Client: My target is a RelE/ParE family toxin from a type II toxin-antitoxin system of Eubacteriales: MNVKYRPSAIFDIESTAGYMEHELGNENAARKFRTRILQGISLLKKQPMMGMLLKERFDEIETEIRFFIIDKQIVFYEVNAAIEQIEVIRVLDSRTDYLALLFSQD

My starting binder is an antibody Fv: VH: EVQLQQFGAELVKPGASVKISCKASGYTVTSSVYDWVKQSHGKSLEWIGDIGTFTGETVYNQKFKGKATLTVDKSSSTAYMELRSLTSEDTAIYYCARYYLIDEYHWGQGTSVTVSS VL: DIVMTQSPSSLSVSAGEKVTMSCKSSQSLYFPYYLYNFFAWYQQKPGQPPKLLISGASSRQSGVPDRFTGSGSGTDFTLTISSVQAEDLAVYYCQNLDEFTVTFGAGTKLELK

Here is the predicted structure of the unmutated complex.
């Protein structure tokens, strides 16, 4: 399956890495973060169903969004079997109000 | 529910090493982070470092580089910390904590390490 | 490293009194992208491991009584207990939630008369 990133997911990754690099002054940590996230997401190519359905964790949510966790980052994605595509929706810090961020307007 | 099992006490001699364990019981997750924290008697908490089970990557507090080594064994759901070249300054309680999601952050009861001359 | 400075070091109060304790960080913990403070309060009762009390400066963890209120942003944070009870005897620690440099304050010890 092919993996496609929404612009918001790219922005999530780059904003977190930018914070590490510029606010925390740690360029090596920022580079490692990008690498870890992208490598973890690439596993979806072989295992598109490895993430849990969001509606299975949160009873009152009607969605086909799946998630899995890379350390303290939550990757939200959907599987479109008709076109053999995985769409990465958001990559959010699990310590934040990530459901509010996920379902907010853009 | 997940529980973290730590042994309660280790008595060791100066100059030796000790390897303490933190075993997670309950269900297995694909990724989590284990934090290790030192607390000397009557003192504040000191973060030693963490290890992510997804990549095996570690982050160490600079103070503990060369003192502590963090590892995980995914097959047994066990995290380990080895402390080397022990001195009396290493006498403390050592906690592990496992983070999965913000509402699934669990602490072990701690392992008391006593370095006796 | 981020230095977390707590005050006071100890408080001795009667049950039912309101207490306020402070934590100041040496640099801002506010991340504008998330509208979030990477800051937490912990409670440690005698003989127990630390327990996460408040995350994100103001969000109470499940099971934490309403009498505990976290406030502040950036560098200045406050924990308030509106009516202290006997079971609140503990040391309270603040913590930054930095991804790569985690530090705790020295603690505020709450004692009941």
């Amino acid at each position: 399956m092919n993996v496609k990133y929404r612009p918001s997911a790219i922005f999530d990754i780059e904003s977190t890495a930018g914070y590490m690099e510029h606010e925390l002054g740690n360029e090596n940590a920022a580079r490692k973060f990008r690498t870890r996230i992208l490598q973890g997401i690439s596993l979806l190519k072989k295992q598109p169903m490895m993430g849990m359905l969001l509606k299975e964790r949160f009873d009152e949510i009607e969605t086909e969004i799946r998630f899995f966790i890379i350390d303290k980052q939550i990757v939200f994605y959907e599987v479109n079997a008709a076109i053999e595509q995985i769409e990465v929706i958001r990559v959010l810090d699990s310590r934040t109000d990530y459901l509010a961020l996920l379902f907010s307007q853009d | 529910e997940v529980q973290l099992q730590q042994f309660g006490a280790e008595l060791v001699k100066p100059g030796a090493s000790v390897k303490i364990s933190c075993k997670a019981s309950g269900y297995t997750v694909t990724s989590s982070v284990y934090d290790w924290v030192k607390q000397s008697h009557g003192k504040s908490l000191e973060w030693i470092g963490d290890i992510g089970t997804f990549t095996g990557e570690t982050v160490y507090n600079q103070k503990f580089k060369g003192k502590a080594t963090l590892t995980v064994d995914k097959s047994s759901s066990t995290a380990y910390m080895e402390l080397r070249s022990l001195t009396s300054e290493d006498t403390a309680i050592y906690y592990c904590a496992r983070y999965y999601l913000i509402d699934e952050y669990h602490w072990g009861q701690g392992t008391s390490v006593t370095v006796s001359s | 490293d981020i230095v977390m400075t707590q005050s006071p070091s100890s408080l001795s109060v009667s049950a039912g009194e309101k207490v306020t304790m402070s934590c100041k960080s040496s640099q801002s913990l506010y991340f504008p992208y998330y509208l979030y403070n990477f800051f937490a309060w912990y409670q440690q009762k005698p003989g127990q491991p630390p327990k996460l009390l408040i995350s994100g400066a103001s969000s109470r963890q499940s099971g934490v009584p309403d009498r505990f209120t976290g406030s502040g942003s950036g560098t200045d944070f406050t924990l308030t207990i509106s009516s202290v009870q006997a079971e609140d005897l503990a040391v309270y620690y603040c913590q930054n939630l930095d991804e790569f440099t985690v530090t705790f304050g020295a603690g505020t010890k709450l004692e009941l008369k």

What does the site look like?

Consultant: On the target, the heavy chain covers a strand bearing I69, the adjoining D71 and K72, and the helical residues R36 and R57. The light chain meets a helix bearing D12, Y19 and M20. Both reach the loop around R95. Numbering is sequential along each chain, with no antibody scheme. Every structure and binding outcome here is computed rather than measured. Each mutant is compared with the template, the best design so far.

Client: Does heavy-chain T55E make this binder stickier to the target?

Consultant: No, it is predicted to be about equally sticky. In CDR-H2, the threonine only grazes target R36 and D71, and the glutamate only grazes L43. Elsewhere, heavy-chain D35 gains a salt bridge to target K72, while heavy-chain E57 and light-chain E99 come near the like-charged target D71. These effects may cancel.

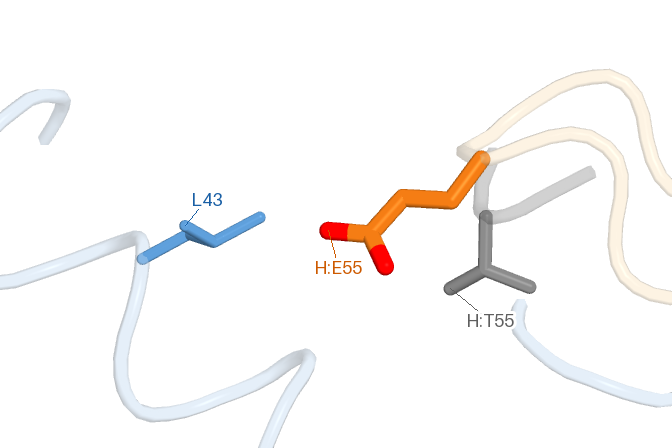
Heavy-chain T55E near target L43, with the old binder laid onto the new pose, the old side chain gray, the new one orange and the target's residues blue. Dashes in these pictures mark polar contacts in a single prediction; the text goes by what most predictions agree on, which may be fewer bonds.

Client: Is the light-chain S28E mutant a weaker or stronger partner for the target?

Consultant: Apparently neither, going by the prediction. This CDR-L1 serine just brushes target Y19, and the glutamate finds no lasting contact. The position seems too peripheral for the added charge to matter.

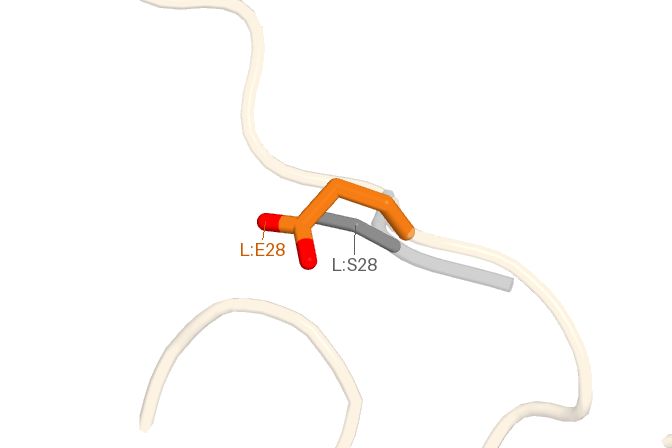
Light-chain S28E, with no target residue close enough to draw.

Client: Will light-chain Y33T/Y34R let the binder engage the target more strongly?

Consultant: No, about as strongly in the model. In CDR-L1, T33 still rests against target F11 and S15 but loses the tyrosine's hydrogen bonds to D12. Light-chain Y34 lies against target L92, D93, T96 and L101 and bonds to the D93 backbone. Arginine keeps L92 and turns to a salt bridge with D12 and a hydrogen bond with S15, which plausibly repays the losses.

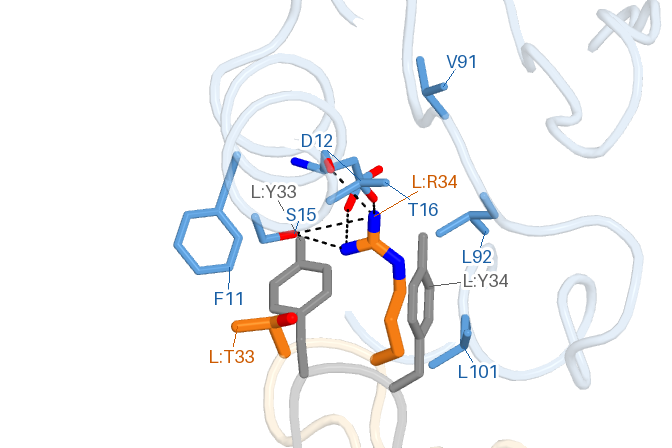
Light-chain Y33T/Y34R with target F11, D12, S15 and L92.

Client: Judge the mutant combining heavy-chain G52A and light-chain F38P: does binding drop?

Consultant: Yes, predicted binding drops. Heavy-chain position 52 hardly reaches target D71 either way. Light-chain F38 lies against target D93 and R95, whereas proline gives up both and merely skims Y19. Light-chain Y34 also loses its bond to the target D93 backbone. Trading an aromatic ring for a backbone-constraining proline is the likelier cause, though neither substitution is tested alone.

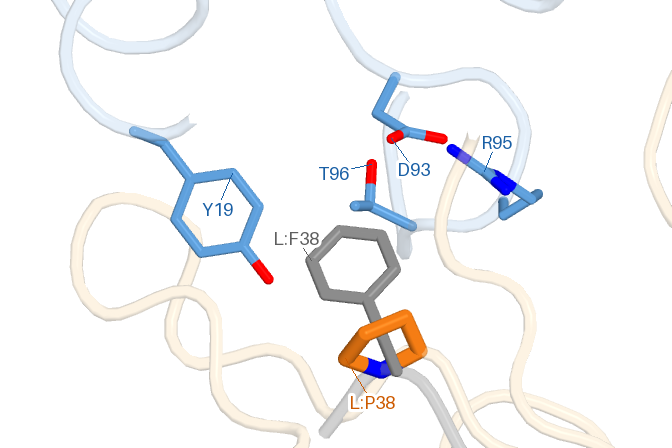
Light-chain F38P with target Y19, D93, R95 and T96.

Client: Which direction does binding move with light-chain Y33L/L97K?

Consultant: Downward, and by a long way in the prediction. L33 keeps target F11 and S15 but loses D12, much as threonine does. In CDR-L3, K97 loses the leucine's backbone hydrogen bond to target R95 and brings a positive charge near that arginine. Light-chain Y34 again loses its bond to target D93. I suspect the lysine, but the pair cannot be separated.

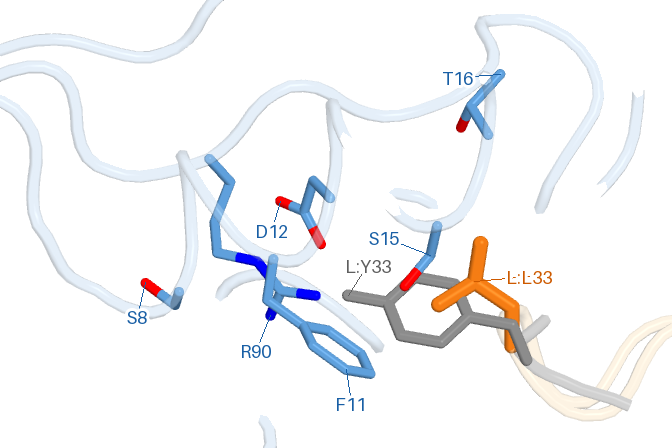
Light-chain Y33L with target F11, D12, S15 and T16.

Client: Is light-chain D98T a gain-of-affinity substitution?

Consultant: No, computed affinity is essentially unchanged. The CDR-L3 aspartate leans on target L24, while threonine only brushes L24 and Y19. An acid against a leucine probably offers little to lose. Heavy-chain D35 also gains a salt bridge to target K72, without evident net benefit.

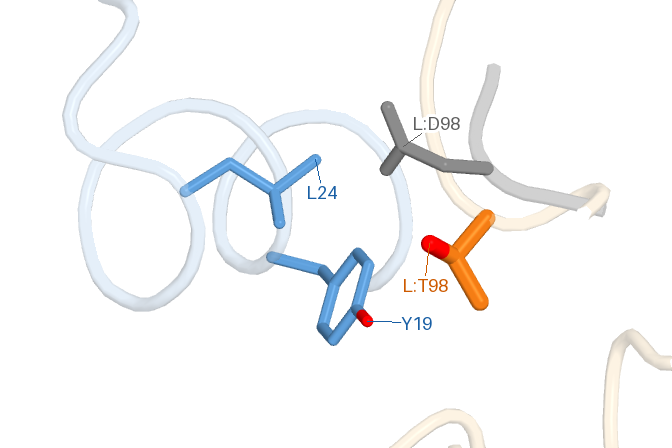
Light-chain D98T with target Y19 and L24.

Client: Does heavy-chain D103Q make the binder stickier?

Consultant: No, it is modelled as about equally sticky. The CDR-H3 aspartate forms a salt bridge with target R57, which the neutral glutamine gives up for a glancing contact with Y98. Neighbouring heavy-chain E104 also pairs with that arginine, which may make the aspartate dispensable.

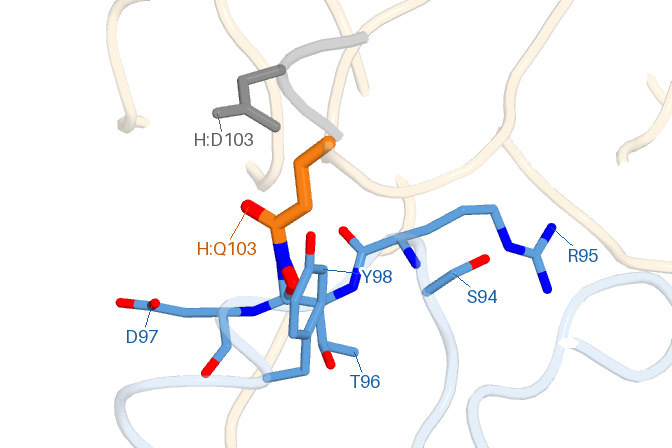
Heavy-chain D103Q with target S94 through Y98, the old binder laid onto the new pose.

Client: Is the heavy-chain S31I mutant a weaker or stronger partner?

Consultant: Weaker, it appears from the prediction. This CDR-H1 serine touches target I69 and hydrogen-bonds to its backbone. Isoleucine keeps the touch but has no hydroxyl for the bond. Heavy-chain L101 also leaves target I69, and heavy-chain Y99 and light-chain Y34 lose bonds to the target backbone. A small polar residue seems to help seat the binder on this strand.

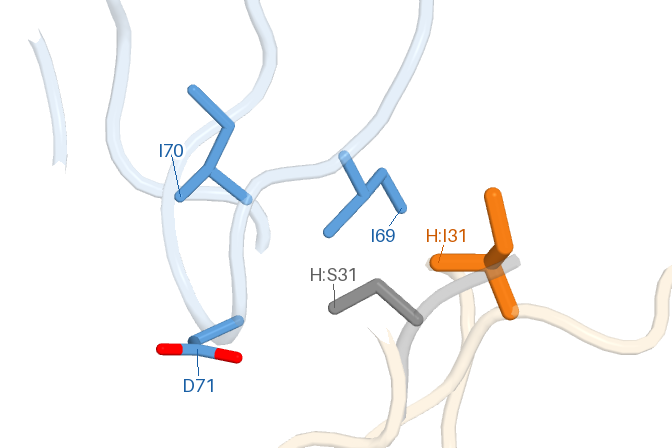
Heavy-chain S31I with target I69, I70 and D71.

Client: Will heavy-chain Y100M let the binder engage more strongly?

Consultant: No, it is expected to engage about as strongly. The CDR-H3 tyrosine rests on target I69, while methionine makes no consistent contact. Heavy-chain Y99 loses its bond to the target S94 backbone, and light-chain F100 picks up target L24. The ring itself seems unnecessary in this template.

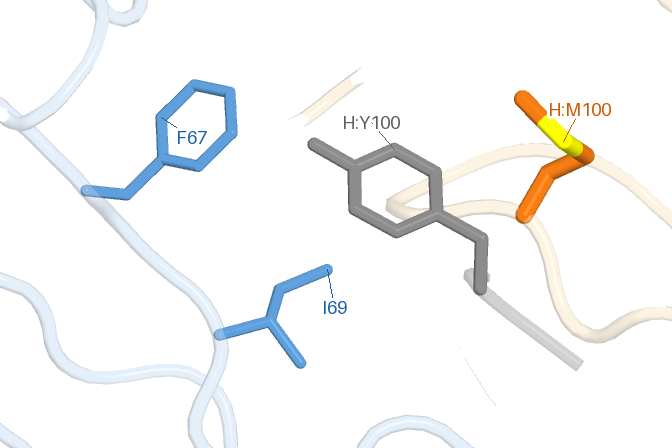
Heavy-chain Y100M with target F67 and I69.

Client: Judge heavy-chain Y99S together with light-chain Y36E: does binding drop?

Consultant: No, it holds steady in the model. Heavy-chain Y99 hydrogen-bonds to target S94 and lies against R95, and light-chain Y36 covers target R95 and T96 and bonds to the R95 backbone. Neither replacement keeps a stable contact, and the only gain is heavy-chain L101 meeting target F58. The contacts do not explain why this costs so little.

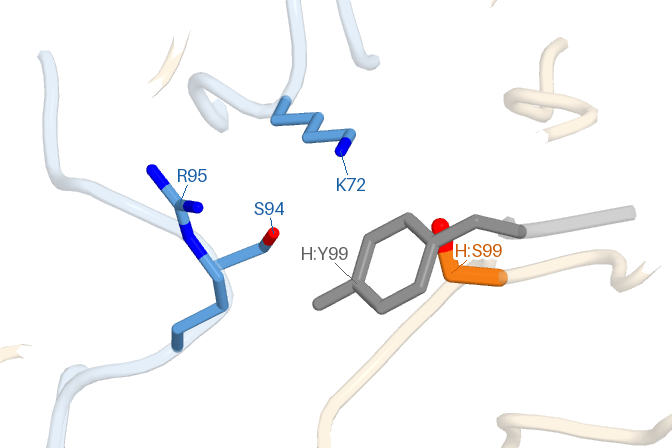
Heavy-chain Y99S with target K72, S94 and R95.

Client: Which direction does binding move with light-chain L97N?

Consultant: Upward, by prediction, so this mutant becomes the template. Both residues hydrogen-bond to target R95 through their own backbone. Nearby, light-chain F38 trades target D93 for Y19, and heavy-chain Y99 loses its bond to the target S94 backbone. A neutral polar side chain may suit the arginine's surroundings better than leucine or lysine, but the contacts give no clear reason.

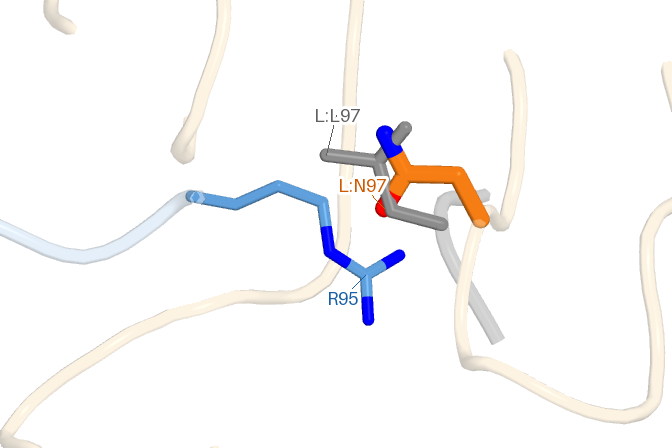
Light-chain L97N with target R95.

Client: Are heavy-chain E104W and light-chain Y34S a gain-of-affinity pair?

Consultant: No, they sharply reduce predicted affinity. Tryptophan still lies against target R57 but cannot form the glutamate's salt bridge. In this template, light-chain Y34 hydrogen-bonds to target T16 and the V91 and D93 backbones while covering L92, D93 and T96. The short serine scarcely reaches T96 and L101. Either loss, or both, could be responsible.

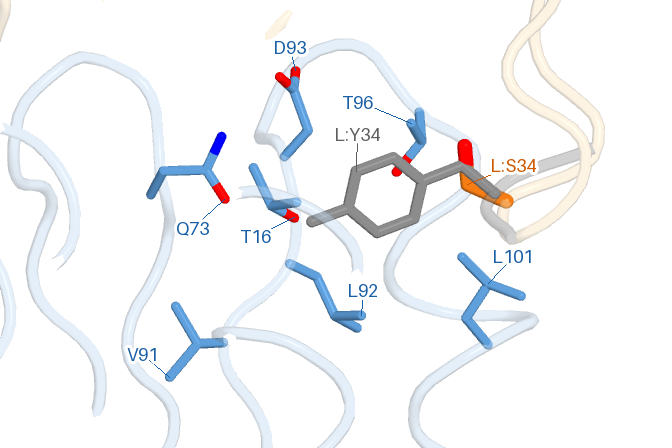
Light-chain Y34S with target T16, V91, L92, D93, T96 and L101.

Client: Does heavy-chain T55S with light-chain F38Y make the binder stickier?

Consultant: Yes, stickier in the prediction, and both join light-chain L97N in the template. Heavy-chain S55 keeps the threonine's contact with target R36 and adds a hydrogen bond to D71. Light-chain Y38 sits against target Y19 and R95, as phenylalanine does. Heavy-chain Y99 regains its bond to the target S94 backbone, while light-chain Y36 loses its bond to target R95. The serine's new bond is a plausible contributor, but neither substitution is isolated.

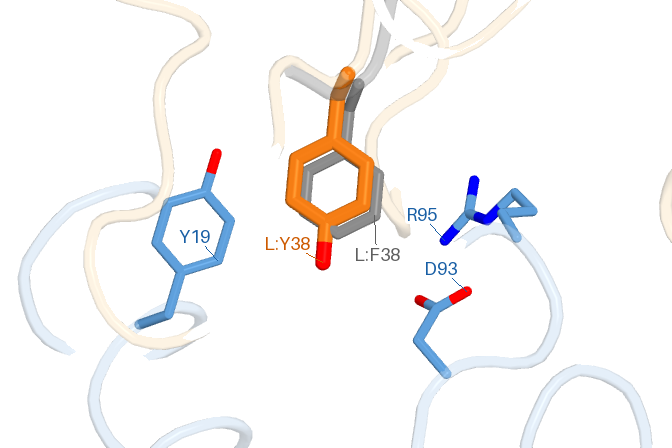
Light-chain F38Y with target Y19, D93 and R95.

Client: Is the heavy-chain Y99Q mutant a weaker or stronger partner?

Consultant: Weaker, the model suggests. Tyrosine here lies against target K72 and R95 and hydrogen-bonds to S94, which glutamine hardly reaches. Heavy-chain S31 and Y100 also lose their packing against target I69, and heavy-chain I102 leaves target R95. Since serine is tolerated in the earlier paired mutant, the cost may reflect this wider loosening or the changed template.

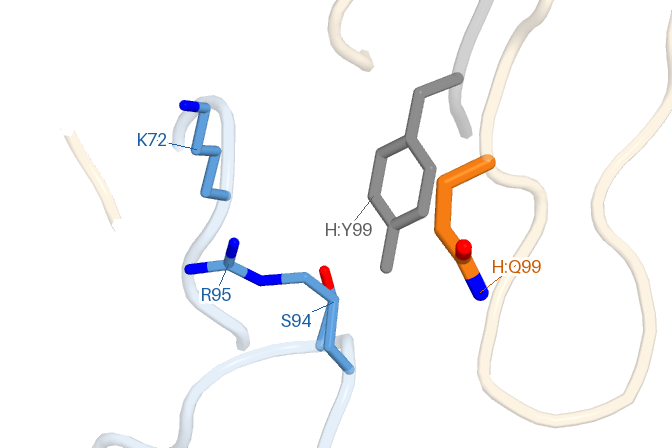
Heavy-chain Y99Q with target K72, S94 and R95.

Client: Will heavy-chain Y100S let the binder engage more strongly?

Consultant: No, less strongly, as computed. Serine retains only a trace of the tyrosine's contact with target I69. Heavy-chain S31 and V33 lose contacts with target D71, and heavy-chain S55 leaves target R36, although new salt bridges form to target K72. Methionine also gives up I69 yet is tolerated, so bulk here may support the surrounding loops. The differing templates leave that uncertain.

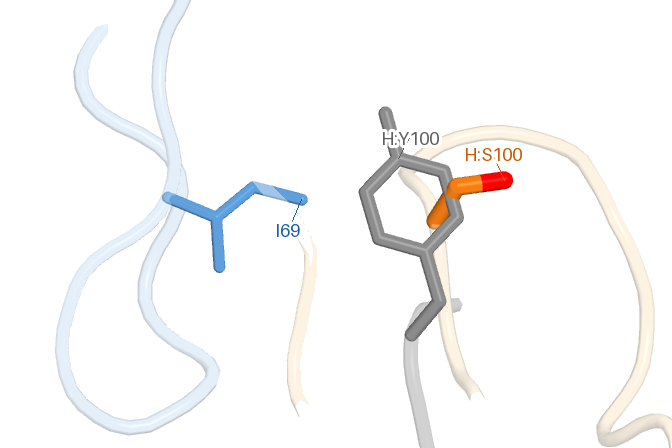
Heavy-chain Y100S with target I69.

Client: Judge the light-chain E99F mutant: does binding drop?

Consultant: No, predicted binding climbs, and the substitution enters the template. The CDR-L3 glutamate touches target M20 and forms a salt bridge with R95, but also sits near the negative D93. Phenylalanine instead settles against T16, Y19 and M20 on the target helix. Light-chain Y38 gains a hydrogen bond to target D93, and the light-chain D98 backbone bonds to target R95, while light-chain Y34 loses its bond to target T16. Broader packing and less repulsion probably outweigh the lost salt bridge.

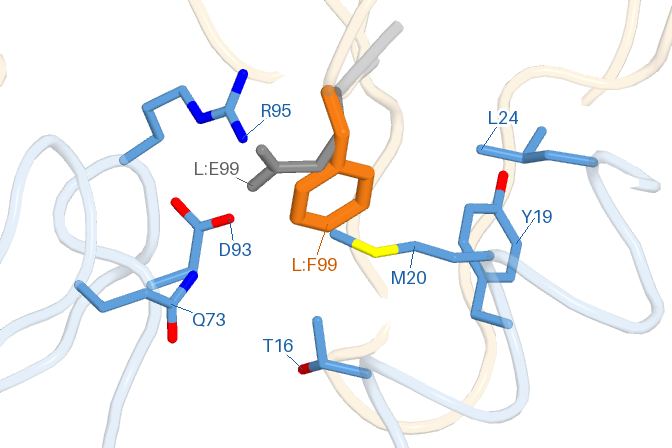
Light-chain E99F with target T16, Y19, M20, D93 and R95.

Client: Which design is best overall?

Consultant: The one carrying heavy-chain T55S and light-chain F38Y/L97N/E99F. It has a confidently modelled interface and is predicted to bind far better than the start: VH: EVQLQQFGAELVKPGASVKISCKASGYTVTSSVYDWVKQSHGKSLEWIGDIGTFSGETVYNQKFKGKATLTVDKSSSTAYMELRSLTSEDTAIYYCARYYLIDEYHWGQGTSVTVSS VL: DIVMTQSPSSLSVSAGEKVTMSCKSSQSLYFPYYLYNYFAWYQQKPGQPPKLLISGASSRQSGVPDRFTGSGSGTDFTLTISSVQAEDLAVYYCQNNDFFTVTFGAGTKLELK

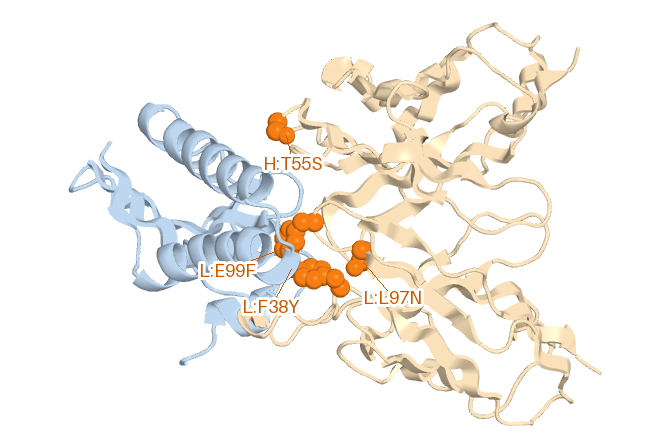
The whole final complex, target pale blue and binder pale orange, with side chains that differ from the start as orange spheres.

Client: So what does this target want from a binder?

Consultant: In the light chain, the predictions favor uncharged residues around target D93 and R95, where a charge that attracts one can repel the other. That means asparagine at 97 and phenylalanine at 99, reaching the target helix. They also favor an aromatic ring at 38 and a long hydrogen-bonding side chain at 34, though that evidence comes from paired substitutions.

In the heavy chain, they favor serine at 31 for the target I69 backbone, probably serine at 55 for target D71, tyrosine at 99 in the later template, and bulk at 100. Keeping an acid facing target R57 looks prudent. Heavy-chain F54 covers target L43, F68 and I70, but no substitution tests it.

Avoid isoleucine at heavy-chain 31, glutamine at 99 and serine at 100. Treat light-chain Y33L, Y34S, F38P and L97K and heavy-chain G52A and E104W as suspect, since each belongs to a pair predicted to weaken binding.